The target is a DUF1840 domain-containing protein from Burkholderiales.

Target sequence: MLYRFKSQASADVVMLEPSARHLLEIIGKRPGAPGVITVDQMPAAISALEAAVASEAKMANHGNHDAHAVEDHDARAEQEHVSLHQRVTPLLHMLKESHGEGKDIVWGT

Starting nanobody, numbered sequentially along the chain rather than by an antibody scheme: QLQLVESGGGLVQAGGSMRLSCAASRNISSYDVGWHRQAPGKQRELVAKIWGRFTEYADSVKGRFTISRDNTKNTVYLQMNSLKVEDTAVYYCAAGVYSGEWKYWGQGTQVTVSS

Predicted starting complex, target first:
Amino acid sequence: MLYRFKSQASADVVMLEPSARHLLEIIGKRPGAPGVITVDQMPAAISALEAAVASEAKMANHGNHDAHAVEDHDARAEQEHVSLHQRVTPLLHMLKESHGEGKDIVWGT
Amino acid sequence: QLQLVESGGGLVQAGGSMRLSCAASRNISSYDVGWHRQAPGKQRELVAKIWGRFTEYADSVKGRFTISRDNTKNTVYLQMNSLKVEDTAVYYCAAGVYSGEWKYWGQGTQVTVSS
Repeated sequence: MLYRFKSQASADVVMLEPSARHLLEIIGKRPGAPGVITVDQMPAAISALEAAVASEAKMANHGNHDAHAVEDHDARAEQEHVSLHQRVTPLLHMLKESHGEGKDIVWGT
Repeated sequence: QLQLVESGGGLVQAGGSMRLSCAASRNISSYDVGWHRQAPGKQRELVAKIWGRFTEYADSVKGRFTISRDNTKNTVYLQMNSLKVEDTAVYYCAAGVYSGEWKYWGQGTQVTVSS
């Protein structure tokens, strides 16, 4: 149910599995398995997450205001309605701190 | 809330050196931190940025300015060498989590380079 991302450089980042799977897919990591973001991979991961957040912000600026009144949703859709910016920010902090300290990020161990 | 306070500005002769300090109210190791400057009548420009293990510089200061960070003191420095009159500006420290998004700003410190 929960993913726990760990680094020697920072406190753990914990999130629900649907959010974690989404963020892992953005950075090109396989969800559902133990994994690592190595220090050398962190700039690309940071860039991918920032681009995804910028893309969400752009879509929100161009979005139809009437679409926000649609009542068709489920628990997964409600989970995805929390802004990507809010979901990315803790992991982005971990990535930037871990990159500066030269410590990998791991999960599923 | 992150607070930033610049210090170290003042008057210096051309060719001289000066070090600016940006003291943060808490740990900034997870932030992008940048020095910006604004000369009178000019747009504010990014001079130097540090994030993770990387540094970036404006072309006009490469080889003369060095940005560094001491995470144990929550402080970012700008070492300015070989100063020129055109380096005269108010220098601001700024921080943010996202690249190019400068959410927190100091009040600025004046640097004046005389010929």

All structures and binding outcomes described here are predictions, with no affinity measurements behind them.

## Step 1: W51K+R53M

Two replacements are made in the binder's CDR2, where W51 rests against target P43 and I46, while R53 forms a salt bridge with target D40 and meets H99 through packing and a backbone hydrogen bond. By the model, the variant is about as likely to bind as the starting design, which remains the parent sequence, the one on which further replacements are made. The binder adopts a different pose, with K51 near the like charge of target K96 and M53 lacking a steady partner. The tie therefore does not show that the old side chains are dispensable in the original pose.

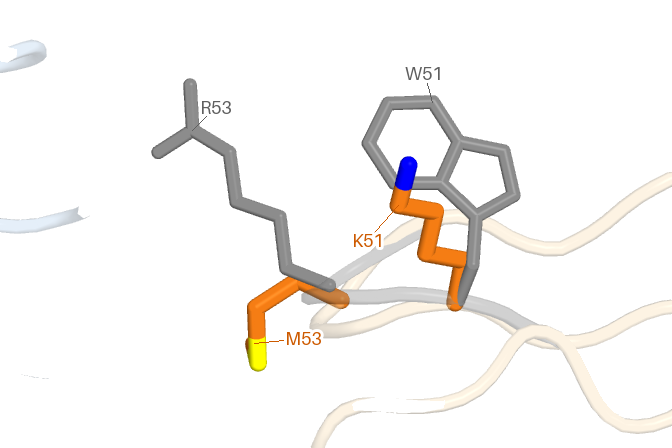
W51K+R53M, with the old binder laid onto the new pose, old side chains in gray and new ones in orange; target residues, blue in close-ups, are too distant to be drawn. In every panel, a dashed line is a polar contact in that particular model; the description keeps to bonds found in a majority of the models.

## Step 2: G52L

G52L puts leucine in place of a CDR2 glycine that only grazes target K96, H99 and G100. The replacement is predicted to weaken binding greatly. No reliable pose emerges, possibly because there is little room for a side chain so near the target helix, or because the loop needs a backbone conformation that favors glycine.

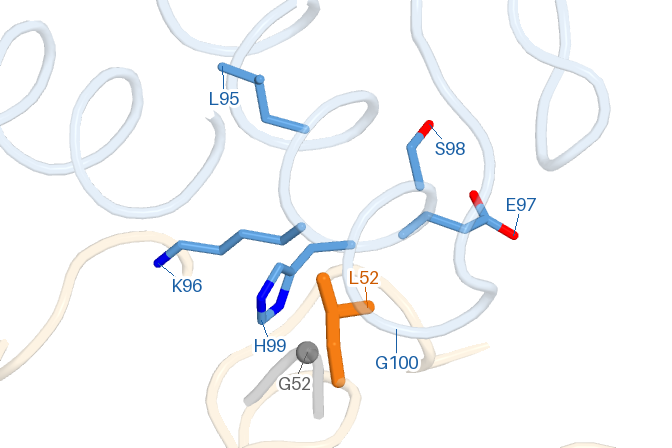
G52L laid onto the parent's pose, beside target residues L95 to G100.

## Step 3: S30N

In CDR1, S30N replaces a serine that lies against target H93 and hydrogen-bonds to it. The variant is far inferior by the score, and it cannot be placed on the target with confidence. Asparagine can also form hydrogen bonds, so polarity alone seems insufficient; the short reach of the serine hydroxyl may be what suits H93.

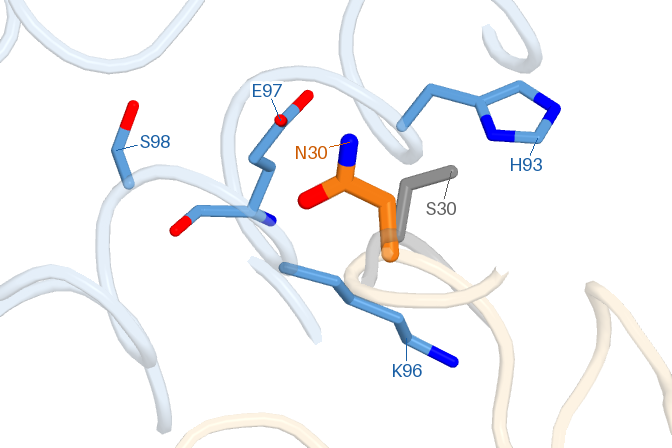
S30N superposed on the parent's pose, with target H93, K96 and E97.

## Step 4: G52N

G52N introduces a polar amide at the binder glycine that skims target K96, H99 and G100. This is expected to hurt badly, and the binding geometry becomes uncertain. Since polar and hydrophobic side chains fare alike, the likely difficulty is added bulk or lost backbone freedom.

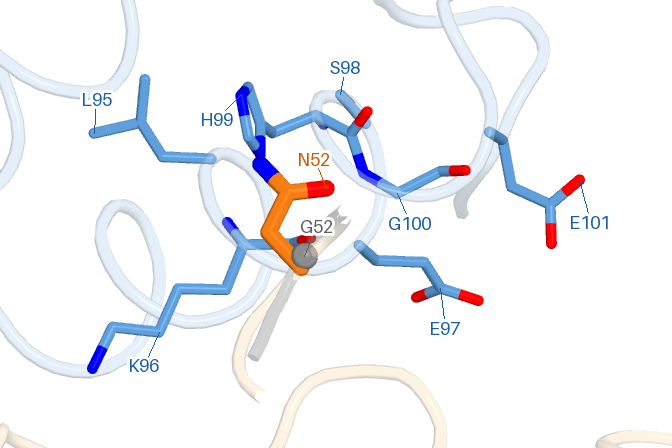
G52N overlaid on the parent's pose, alongside target residues L95 to E101.

## Step 5: S30A+Y31F

S30A+Y31F removes a hydroxyl from each of two CDR1 neighbors. Both lean on target H93, and S30 also hydrogen-bonds to it. By the model, the resulting nanobody is less likely to bind, and it has no dependable pose. Alanine cannot make the serine's side-chain hydrogen bond, which is a plausible cause, although the effects of the two replacements cannot be separated.

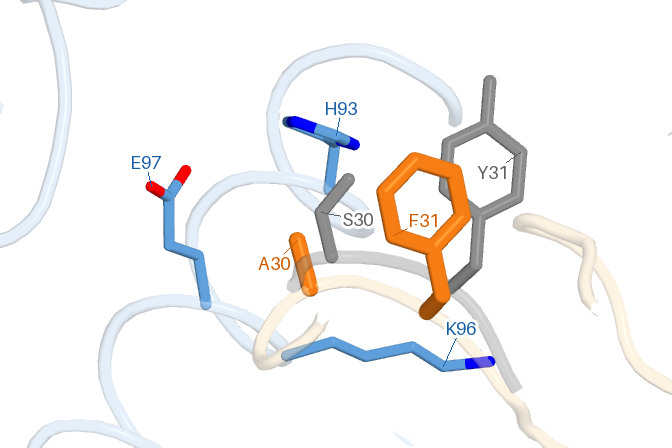
S30A+Y31F, shown with target H93, K96 and E97.

## Step 6: S30N+Y98F

S30N+Y98F alters both the serine that hydrogen-bonds to target H93 and a CDR3 tyrosine. The tyrosine sits among target E50, V53, H85, V88 and L92, with hydrogen bonds to T89 and the backbone of H85. Together the replacements are predicted to weaken binding sharply, leaving no trustworthy arrangement of the complex. S30N alone is enough for a loss of this kind, so the step says little about Y98F.

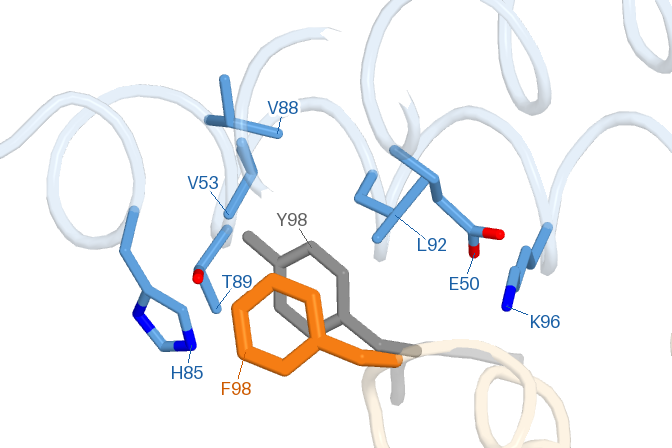
Y98F in the double variant, laid onto the parent's pose among target E50, V53, H85, V88, T89 and L92.

## Step 7: R53S

R53S shortens the CDR2 arginine that pairs with target D40 and contacts target H99. By the score, the variant is far inferior to the parent sequence. Its position on the target is unresolved, and serine probably offers too little reach and packing surface, as well as no charge, to support the original pose. Step 1 loses this arginine without a similar penalty, but with a second replacement and in another pose.

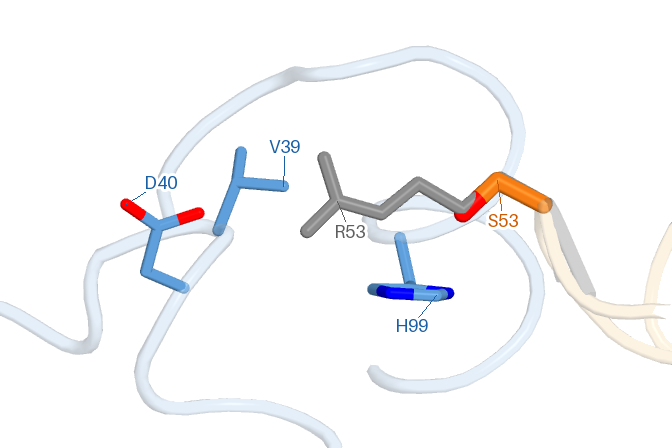
R53S placed on the parent's pose, near target V39, D40 and H99.

## Step 8: S30M+G52L

S30M+G52L enlarges two small binder residues, the serine bonded to target H93 and the glycine lying just off target K96, H99 and G100. The pair is expected to hurt severely. No convincing pose is found, as with G52L alone, so any additional cost of the methionine is hidden.

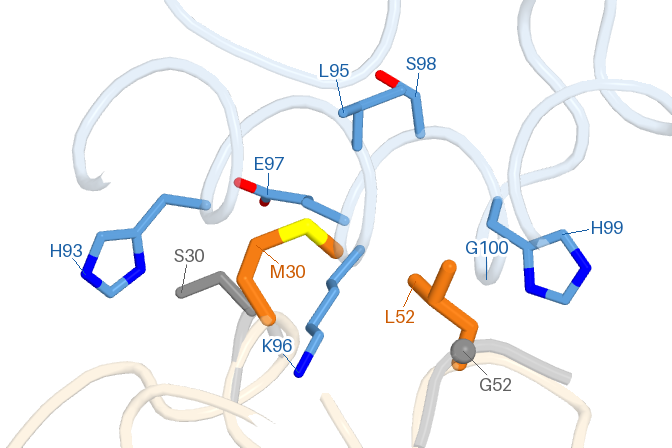
S30M+G52L laid onto the parent's pose, with target H93, K96, H99 and G100.

## Step 9: Y98F

Y98F is now made alone, removing the hydroxyl from the CDR3 tyrosine that nestles against the target's helices and hydrogen-bonds to target T89 and the H85 backbone. The variant is more likely to bind, by the model, and becomes the parent sequence. F98 keeps the packing against target E50, V53, H85, V88 and L92, and now packs against T89 too. This largely nonpolar site appears to need the ring more than the hydroxyl, whose hydrogen bonds may not repay the cost of removing it from water.

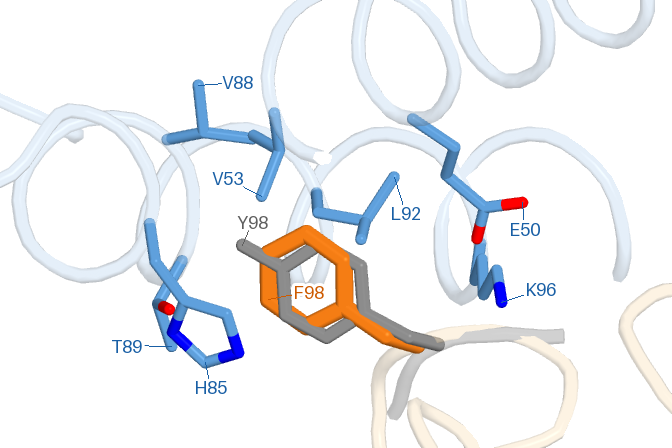
Y98F among target E50, V53, H85, V88, T89 and L92.

## Step 10: S30L

With F98 in place, S30L exchanges the binder serine that hydrogen-bonds to target H93 for a branched hydrophobic residue. Binding is predicted to weaken greatly, and the complex has no well-defined geometry. Leucine adds bulk and lacks a hydrogen-bonding side chain; taken with S30N, this suggests a site suited to a small hydroxyl-bearing residue.

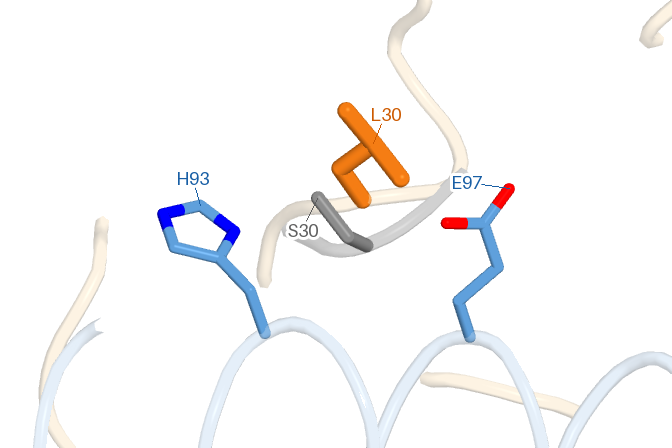
S30L superposed on the parent's pose, next to target H93 and E97.

## Step 11: K103D

K103D reverses the charge of a CDR3 residue that has no persistent contact with the target. The variant is superior by the score, so D103 joins F98 in the parent sequence. The aspartate has no steady target partner either, although binder R53 gains packing against target G100. The contacts do not readily explain the improvement; an effect on loop conformation or overall charge is possible.

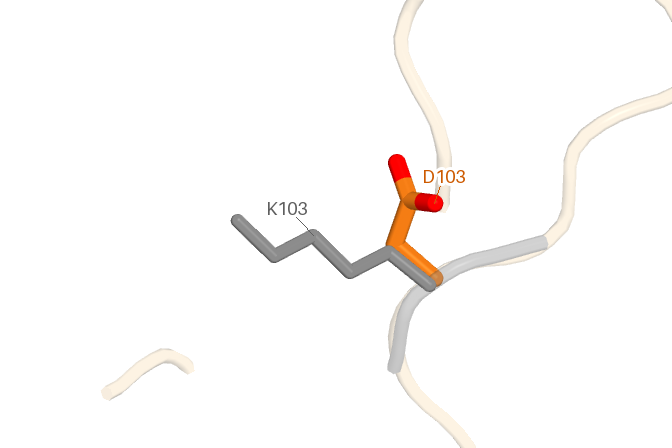
K103D, with no target residue near enough to be drawn.

## Step 12: Y31L

Y31L replaces the CDR1 aromatic ring that rests on target H93. By the model, this nanobody is much less likely to bind. L31 only brushes the histidine, and packing is also lost between binder W51 and target K96 and between binder F98 and target T89. A broad, flat ring probably covers H93 better than leucine does, and may help to seat the other loops.

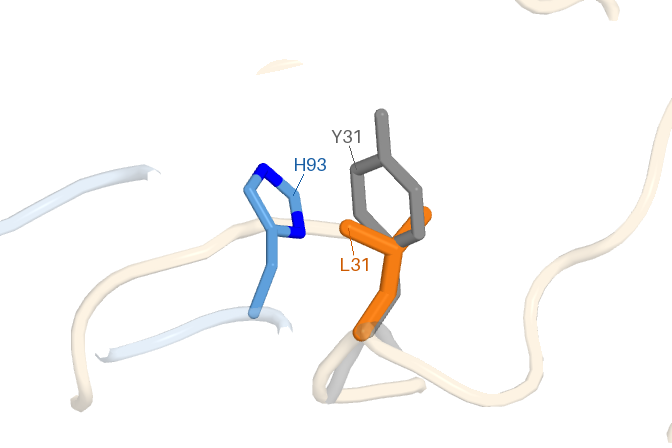
Y31L beside target H93.

## Step 13: S30D+F98M

S30D+F98M places a negative charge at the serine bonded to target H93 and a flexible chain in place of the ring surrounded by target E50, V53, H85, V88, T89 and L92. The combination is expected to hurt greatly, and no pose can be assigned with confidence. Aspartate may fit the serine's site poorly, and methionine may fill the ring's site less well, but either could account for the loss.

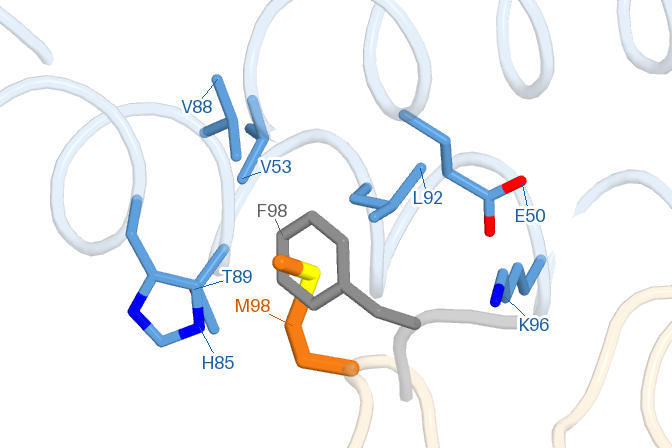
F98M from the double variant, with target E50, V53, H85, V88, T89 and L92.

## Step 14: S99V

S99V changes a CDR3 serine that, in the current parent sequence, hydrogen-bonds to target E50 through both backbone and side chain. The result is far inferior by the score and lacks a reliable pose. Valine has no hydroxyl to offer the glutamate, and its branching close to the backbone may disturb the loop beside binder F98.

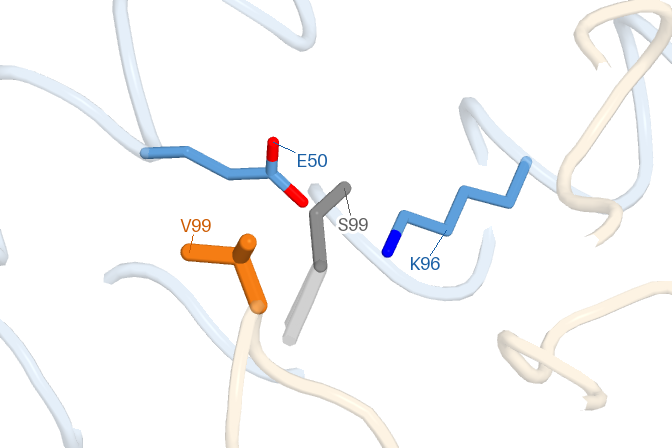
S99V, shown with target E50 and K96.

## Step 15: Y31D+F54Y

Y31D+F54Y alters two binder rings: Y31, which lies on target H93, and F54 of CDR2, which lies against target P43 and H99. The pair is predicted to weaken binding. D31 and Y54 make only glancing contact with H93 and H99, respectively. Binder S30 gains a backbone hydrogen bond to H93, but binder R53 loses its bond to the H99 backbone, and F98 its packing against target T89. The resemblance to Y31L points toward loss of the ring at position 31, though F54Y may contribute.

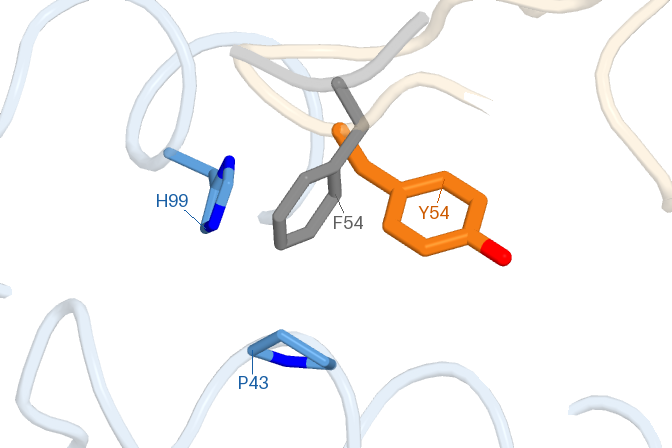
F54Y from the double variant, near target P43 and H99.

## Step 16: F98I

F98I substitutes isoleucine for the binder ring lodged among target E50, V53, H85, V88, T89 and L92. The model makes this variant far less likely to bind and gives it no secure placement. Hydrophobicity alone appears inadequate here, presumably because a shorter, branched side chain cannot span the surface that a ring covers.

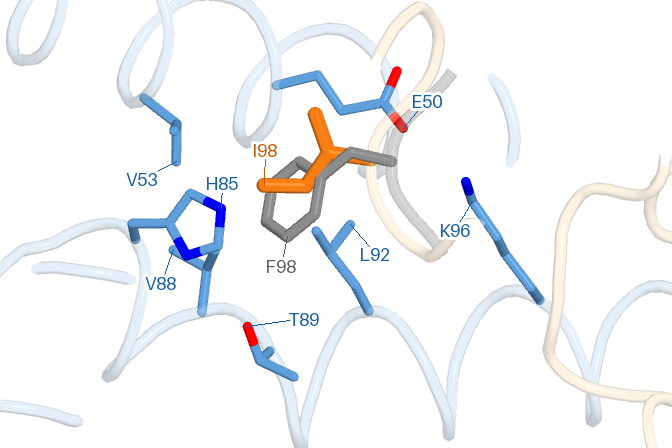
F98I among target E50, V53, H85, V88, T89 and L92.

## Step 17: S29R+F54V

S29R+F54V lengthens a CDR1 serine that touches and hydrogen-bonds to target E97, and shrinks the CDR2 residue resting on target P43 and H99. The pair is predicted to strengthen binding greatly, and both replacements enter the parent sequence. R29 packs against E97 and forms a salt bridge with it, whereas V54 scarcely reaches H99 and binder R53 loses its hydrogen bond to the H99 backbone. The new charge pair is an attractive explanation, but neither replacement is tested alone, so the gain belongs to the two together.

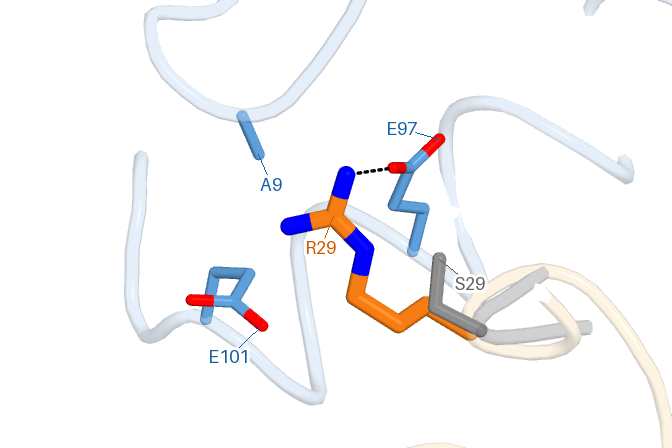
S29R from the double variant, with target A9, E97 and E101.

## Step 18: S99N

S99N replaces the CDR3 serine whose contact in this parent sequence is a backbone hydrogen bond to target E50. The change is expected to hurt and is not kept. N99 retains that bond, so the contacts do not account for the decline. Considered with S99V, the result suggests that this part of the loop prefers a small side chain.

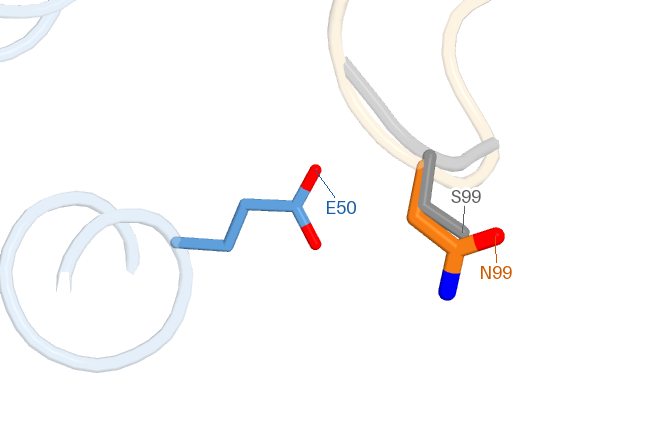
S99N beside target E50.

## The resulting design and the target's preferences

The best design overall is that of step 17, which carries S29R+F54V+Y98F+K103D. It is far more likely to bind than the starting nanobody, by the model, and its interface is predicted with confidence.

Final sequence: QLQLVESGGGLVQAGGSMRLSCAASRNIRSYDVGWHRQAPGKQRELVAKIWGRVTEYADSVKGRFTISRDNTKNTVYLQMNSLKVEDTAVYYCAAGVFSGEWDYWGQGTQVTVSS

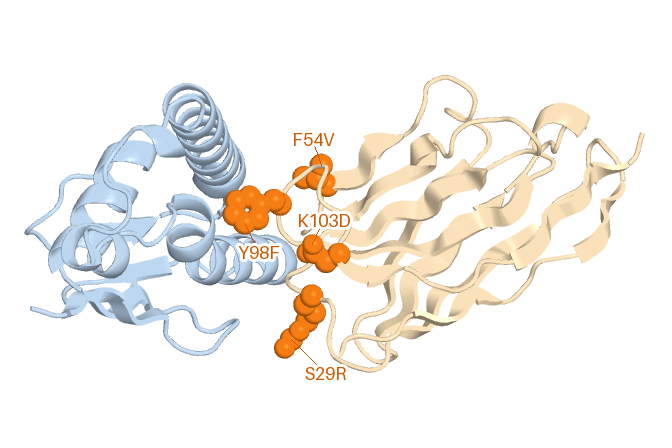
The whole final complex, with the target in pale blue, the binder in pale orange and the side chains that differ from the start as orange spheres.

The predictions favor a binder that engages this mostly helical surface with all three loops. In CDR3, position 98 is best served by an aromatic ring, phenylalanine ahead of tyrosine, among target E50, V53, H85, V88, T89 and L92. Binder V97 packs beside it against target L92 and H93 and makes a backbone hydrogen bond to K96. A small serine at 99 bonds through its backbone to target E50, and binder E101 hydrogen-bonds to target H85. Aspartate is preferred to lysine at binder position 103, despite having no steady contact.

In CDR1, the favored arrangement sets serine at 30 and a tyrosine ring at 31 against target H93, flanked by two salt bridges, from binder R29 to target E97 and from binder D32 to target K96. In CDR2, W51 covers target P43, I46, K96 and H99, position 52 stays glycine, and R53 packs against and hydrogen-bonds to target H99 and G100. Valine at 54 and arginine at 29 are supported only as a pair.

On the binder, the predictions argue against adding a side chain at 52, enlarging the serines at 30 and 99, exchanging the rings at 31 and 98 for aliphatic groups, and cutting R53 back to serine.